Q: How can a small protein cover exposed aromatic side chains while also satisfying the backbone hydrogen bonds of a neighboring strand? That is the problem at this site on the putative restriction endonuclease domain-containing protein from Micromonospora sonchi.

The target sequence is: MRQQRADYTLEDLLALPDDAPRVELVDGVIQVTPSPTLGHQDISSLLWLWLWLRSHAPAHLRATQAVGVGLSHNTSRQPDVVLCRAGLPSDRSRLRPTDVVLAVEVVSPGTRRVDRFAKPGEYAAAGIPFYWRSSRTPCTCTRTASETGSGRAVSGSTSWSSTARS

The starting minibinder, 83 residues long, is: EEEDDDDDLEELLLEGLEFSEKDEKDLEAFESSGSTYEDDDGDMEFYSNSDDPELARWLFRIWKLARRFLQRRRRRRRRRRRQ

The predicted pose of the binder on its target:
């Protein structure tokens, strides 16, 4: 009988060899992250630059990319961009949630539901106060046709989209 | 000229410093509605779970302008490729 239980911890993640693929840990399960596309990296880099140019006010923040955040003993994520406290030692390879102000995820087509529904709750439960989710697609140009009838069953509030009216 | 887009990036980054009257109304709506803000087309969502309203306002402003910057860049790149 095979034992396929995935009870990995943050400590297990730290023990991986240096040449191991980059991974995330989700409720004890190691997940290998696919290599990002150039388009994903373009958006990630632009968001990082945008934040970096503005993070000096407040002066205690620092924008960085692709650094792991240990959310709990069995969950660790690697957001595309992070806004964190500035005074951290430069040899840190993983952040604590108390170091993080904002986590930013650039959505890939295969991760859209996770980025939209799971990750906001994970970051909030860890005490990270802000989360941005950014799409790489120009879906705004074609999206109107899918908004038929009953109003989106997204998030439940009937008017939050209309209050953001643009 | 394909490189006009790159020359425009600096202007677009600097231009994003203006926060319009419409943006201020969106900020007021965000402050009234609570912890989550999604743009009209789902391009860029902003989630807030913080007791620090000054930081939330600051981040919301930067988010609005970053979203606008990305949308403008995306539209410019599309127009170029249609030639």
């Amino acid at each position: 009988m095979r034992q396929q239980r995935a009870d990995y911890t943050l400590e297990d993640l730290l023990a991986l060899p240096d040449d191991a693929p980059r991974v995330e840990l989700v409720d004890g399960v190691i997940q290998v992250t696919p290599s990002p596309t150039l388009g994903h990296q373009d958006i990630s880099s632009l968001l990082w630059l945008w934040l970096w140019l503005r993070s000096h006010a407040p002066a205690h923040l620092r924008a960085t990319q692709a650094v792991g955040v240990g959310l709990s003993h069995n969950t660790s994520r690697q957001p595309d961009v992070v806004l964190c406290r500035a005074g951290l030692p430069s040899d840190r390879s993983r952040l604590r949630p108390t170091d993080v102000v904002l986590a930013v995820e650039v959505v890939s087509p295969g991760t859209r539901r996770v980025d939209r529904f799971a990750k906001p709750g994970e970051y909030a439960a860890a005490g990270i106060p802000f989360y941005w989710r950014s799409s790489r697609t120009p879906c705004t140009c074609t999206r109107t046709a899918s908004e038929t009838g009953s109003g989106r069953a997204v998030s439940g509030s009937t008017s939050w989209s209309s209050t953001a009216r643009s | 000229e394909e490189e006009d887009d790159d020359d425009d990036l600096e202007e677009l980054l600097l231009e994003g410093l203006e926060f319009s009257e419409k943006d201020e109304k969106d900020l007021e709506a965000f402050e009234s509605s609570g912890s989550t803000y999604e743009d009209d087309d789902g391009d860029m969502e902003f989630y807030s779970n913080s007791d620090d309203p000054e930081l939330a306002r600051w981040l919301f402003r930067i988010w609005k302008l970053a979203r606008r910057f990305l949308q403008r860049r995306r539209r410019r790149r599309r127009r170029r490729r249609r030639q």

A: In the starting model, the binder's second strand pairs with the target's backbone at Y131 and R133, while its third helix lies against target W50, F130 and W132. All structures and effects on binding here come from computation rather than measurement.

Q: What do L12M and I62L, in the binder's first and third helices, do?

A: They are predicted to be tolerated, and the parent sequence, meaning the best design so far, stays unchanged. Residue 62 keeps target R54 and W132 but loses target W50, which binder L17 picks up as the pose shifts. M12 has no steady contact.

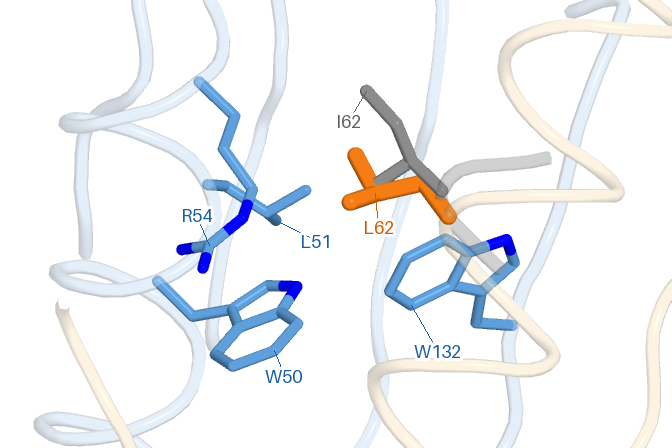
I62L is shown near target W50, R54 and W132, with the old side chain gray, the new one orange and target residues blue. In every panel, a dashed line is a polar contact in that particular model; the text counts only contacts that most of the models share.

Q: What about I62V with R73L, both in the third helix?

A: This mutant ranks about level and is not kept. The shorter valine retains only target R54, while L73 settles against target L46, which the arginine only grazes.

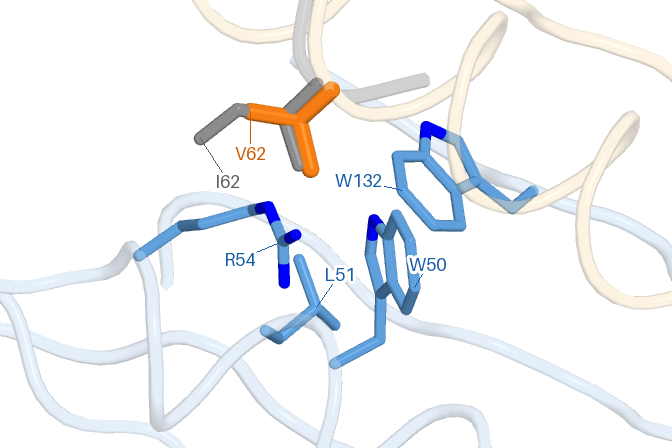
I62V is shown with target W50, R54 and W132.

Q: And L17N with S48A?

A: Predicted affinity is essentially unchanged, so the parent sequence stands. In the second strand, alanine meets target F130 as serine does, suggesting that the hydroxyl is dispensable. Loop residue 17 trades a faint contact with target R54 for one with target W50.

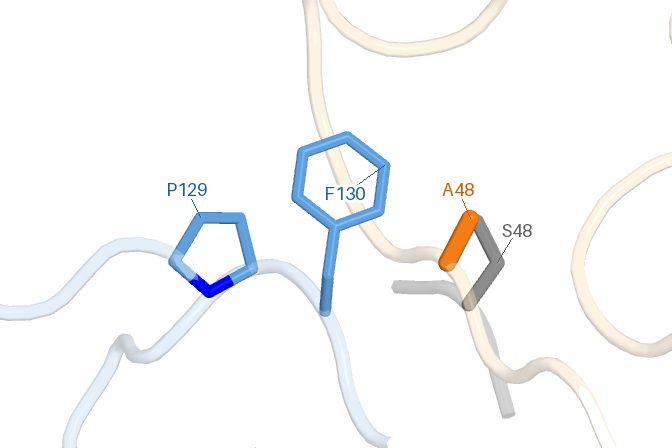
S48A appears beside target P129 and F130.

Q: How do D26N, A29V and Y37L fare?

A: They are computed to be unfavorable and are dropped. Positions 26 and 29, in the second helix, have no stable target contact before or after, and L37 in the first strand only brushes target V154. The pose shifts, but the contacts do not explain the loss.

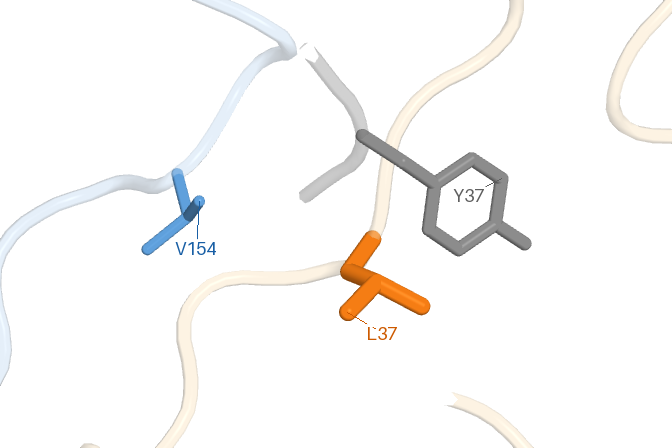
Y37L is shown near target V154, with the old binder laid onto the new pose.

Q: What happens with E38P, D40E and W63F?

A: The combination is predicted to be tolerated, without displacing the parent sequence. Proline removes the first strand's salt bridge to target R116, and loop residue 40 remains unengaged. In the third helix, phenylalanine takes over tryptophan's packing against target W132.

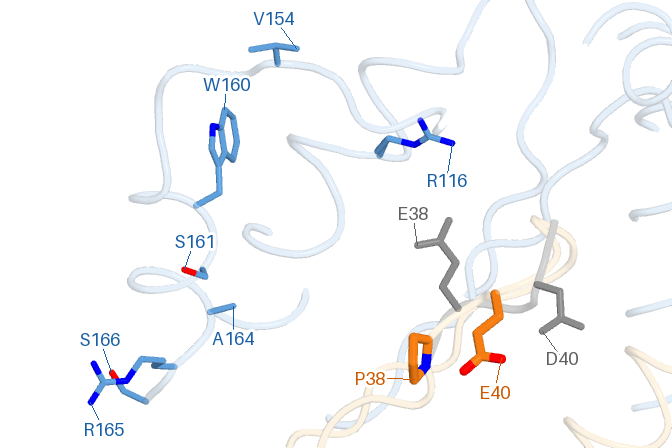
E38P and D40E are shown with target residues including R116, V154 and W160.

Q: What about D41S and W58R?

A: This mutant ranks lower and is set aside. In the third helix, W58 nestles among target R54, S55, P58, L61 and L83 and hydrogen-bonds to the backbone of target A57. Arginine keeps only target P58, so the lost ring is a likelier cause than loop residue 41's loss of a glancing contact with target C139.

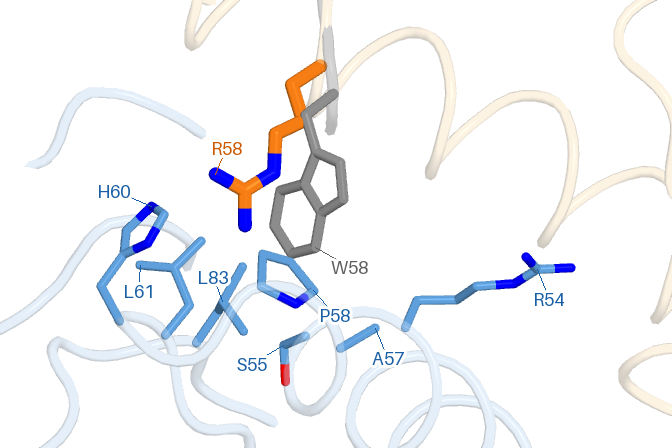
W58R is shown among target R54, A57, P58, L61 and L83.

Q: And D41N with I62V?

A: The ranking hardly moves, and neither is kept. N41 has no lasting contact, and valine this time retains target W132 rather than R54. Position 62 appears to accept different aliphatic side chains, with the pose adjusting.

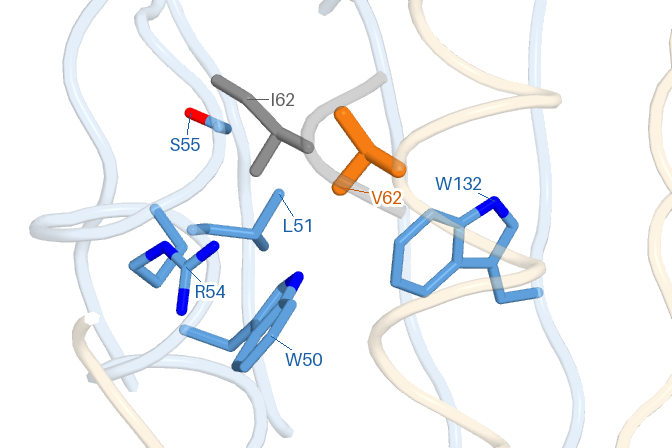
I62V appears alongside target W50, R54 and W132.

Q: What comes of K22Y with W63I?

A: The pair is predicted to be severely damaging and is discarded. No reliable pose emerges. In the parent sequence, K22 in the second helix lacks a steady contact while W63 meets target W132, so a branched aliphatic group may be a poor substitute for that ring.

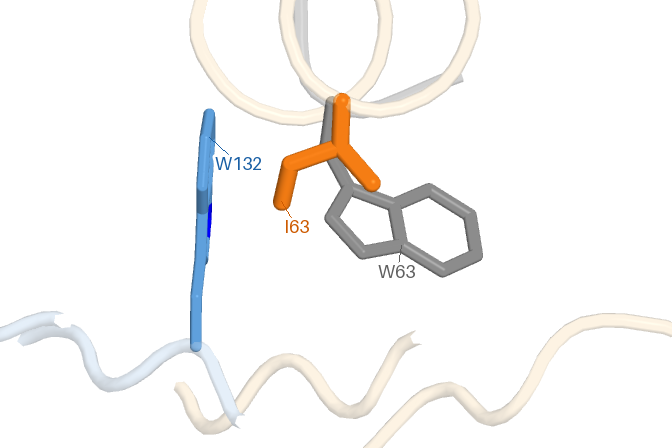
W63I is shown by target W132, with the mutant laid onto the earlier design's pose.

Q: How about D26L and W58Q?

A: Predicted affinity is far lower, and the parent sequence stays. The binder cannot be placed with confidence. D26 has no steady contact to lose, whereas polar glutamine probably cannot replace tryptophan's broad face against target P58, L61 and L83. That fits the arginine result, though neither mutant isolates position 58.

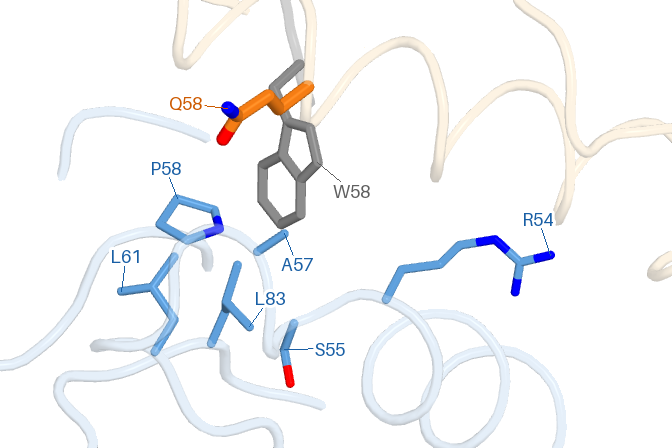
W58Q is shown near target P58, L61 and L83, with the mutant laid onto the earlier design's pose.

Q: What do S33N and W63F do together?

A: They are predicted to be advantageous, and this mutant becomes the parent sequence. Loop residue 33 stays unengaged, and F63 preserves the aromatic contact with target W132 in a shifted pose. The smaller ring may seat better, but W63F brings no gain alongside E38P and D40E, so the credit belongs to the pair.

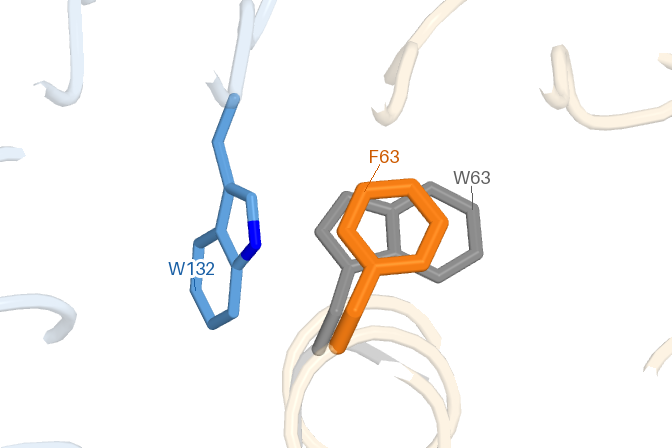
W63F is shown against target W132.

Q: From there, what about N33L, F63E and F69P?

A: This mutant ranks far lower, lacks a credible pose and is dropped. N33 has no steady contact, but F63 covers target W132, and F69 covers target L46 and W50. A charge beside the tryptophan and a proline within the third helix could each disrupt that packing.

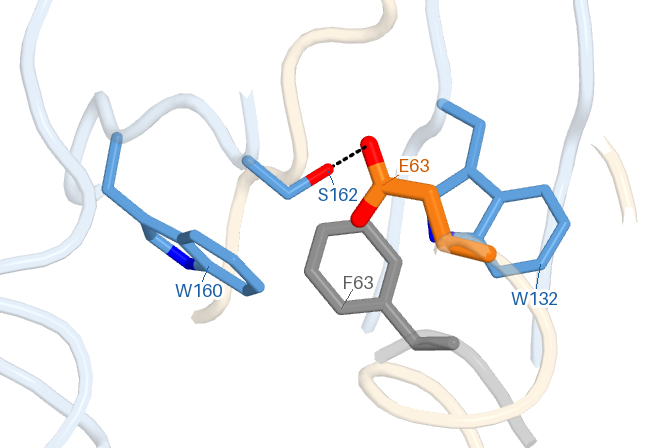
F63E is shown with target W132, W160 and S162.

Q: And S35N with F46D?

A: The mutant is expected to be a much weaker binder, with no dependable pose, and is not kept. S35 in the first strand has no stable contact, while F46 in the second lies against target F130 and W132. Burying a carboxylate between those rings would probably be costly.

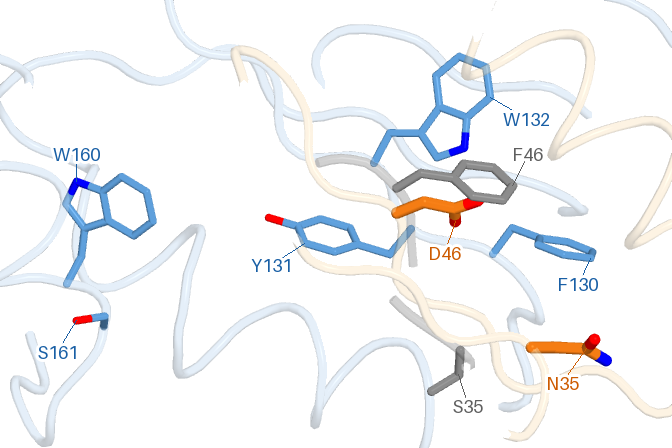
F46D and S35N are shown with target F130, Y131, W132 and W160.

Q: What is the effect of E38Q and A66N?

A: It is computed to be unfavorable, so both are left behind. Residue 38 loses a marginal contact with target R116. In the third helix, A66 sits against target W50 and W132; asparagine also reaches target L47, but binder F46 loses target W132 and binder W58 loses its hydrogen bond. A larger, polar group may crowd this spot.

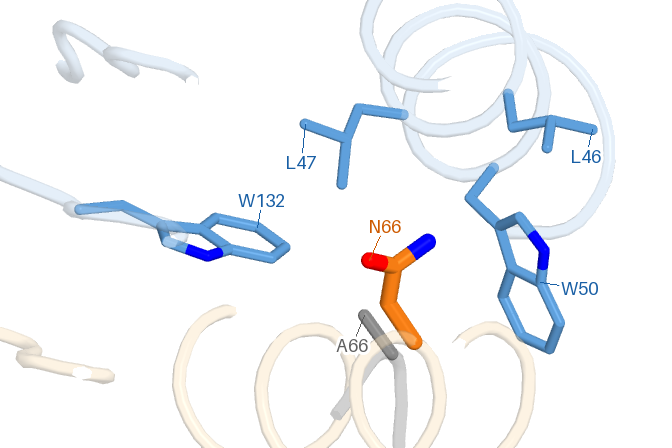
A66N is shown among target L46, L47, W50 and W132.

Q: How do S32K, A56T and L59A fare?

A: Predicted affinity is higher, and all three enter the parent sequence. Third-helix residues 56 and 59 still touch target F130, while residue 32 in the second helix remains unengaged. As the pose shifts, binder M44 gains target W132 and binder N49 hydrogen-bonds to the backbone of target A124. Reshaping the surface over target F130 may permit this, though no mutation is isolated.

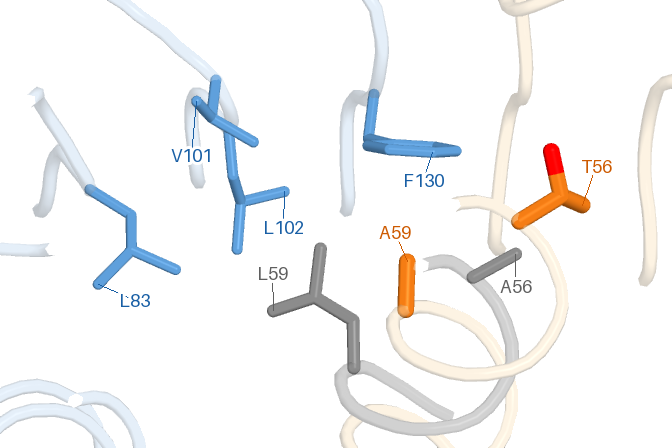
L59A and A56T are shown with target L83, V101, L102 and F130.

Q: What about D40N with E45L?

A: They are predicted to be damaging and are not retained. In the second strand, leucine keeps the backbone pairing with target R133 but forfeits glutamate's salt bridges to target R116 and R133. That loss plausibly outweighs the new hydrogen bond from N40 to the backbone of target G149.

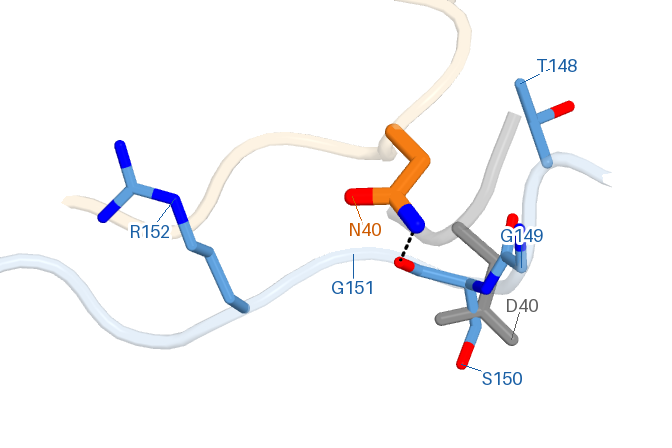
D40N is shown near target G149, S150 and G151, with the old binder laid onto the new pose.

Q: And L12M with A66G?

A: This mutant ranks higher and becomes the parent sequence. Residue 12 has no steady contact either way. Glycine gives up alanine's packing and merely skims target W50, while binder I62 gains target R54 and binder F69 gains target L49. Less bulk may let the helix settle, consistent with the asparagine result, but M12 could also contribute.

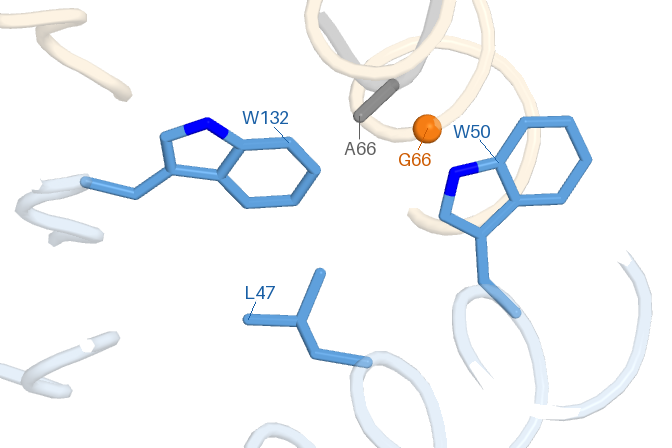
A66G is shown beside target L47, W50 and W132.

Q: What happens with I62L and R74A?

A: They are predicted to be tolerated but are not adopted. Leucine keeps target W50, R54 and W132 and adds target L51. Farther along the helix, A74 rests on target P138 in place of arginine's fleeting contacts.

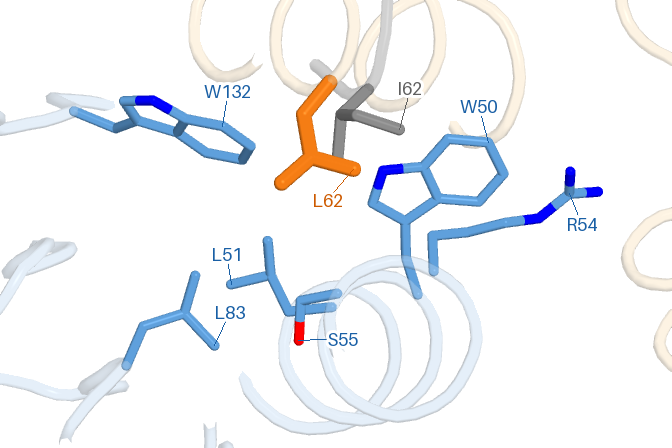
I62L is shown with target W50, L51, R54 and W132.

Q: How about E15I and N49S, both in loops?

A: Predicted affinity is about the same, leaving the parent sequence in place. I15 gains target W50 as binder L17 loses it. S49 keeps the backbone pairing with target P129 and hydrogen-bonds to the target's backbone at I128 instead of A124, so the exchanges may cancel.

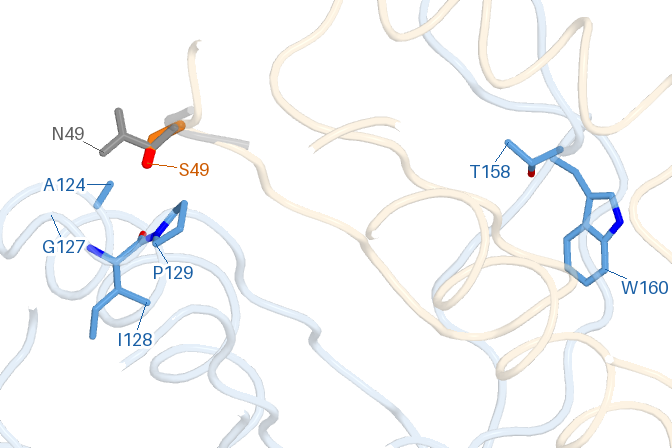
N49S is shown near target A124, I128 and P129.

Q: Which design is best overall?

A: It is the one carrying L12M, S32K, S33N, A56T, L59A, W63F and A66G, which ranks far higher than the start and has a confidently predicted interface.

Its sequence is: EEEDDDDDLEEMLLEGLEFSEKDEKDLEAFEKNGSTYEDDDGDMEFYSNSDDPELTRWAFRIFKLGRRFLQRRRRRRRRRRRQ

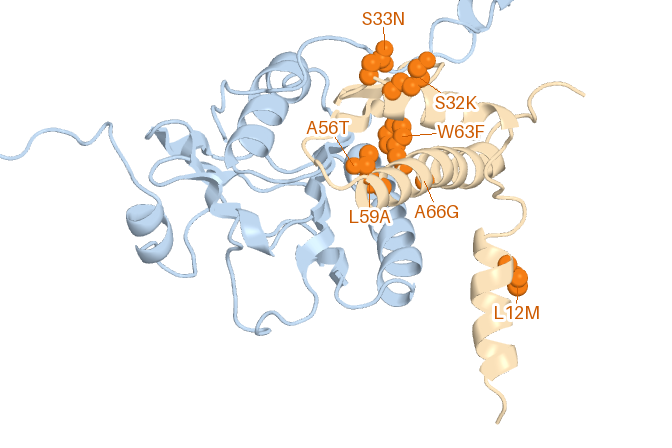
The final complex is shown with the target pale blue, the binder pale orange and side chains that differ from the start as orange spheres.

Q: So what does this target want from a binder?

A: The predictions favor a strand paired with the target's backbone, carrying glutamate at 45 for target R133 and an aromatic ring at 46 for target F130 and W132. On the third helix, they favor tryptophan at 58 against target P58, L61 and L83, an aliphatic residue at 62, and phenylalanines at 63 and 69 against target W132 and W50 respectively. Small residues at 59 and 66 appear to suit the spaces beside the target's rings.

Since the mutations come in groups, these preferences are inferences. The predictions argue against polar or charged replacements at 46, 58 and 63, isoleucine at 63, losing the charge at 45, polar bulk at 66, and proline within the third helix.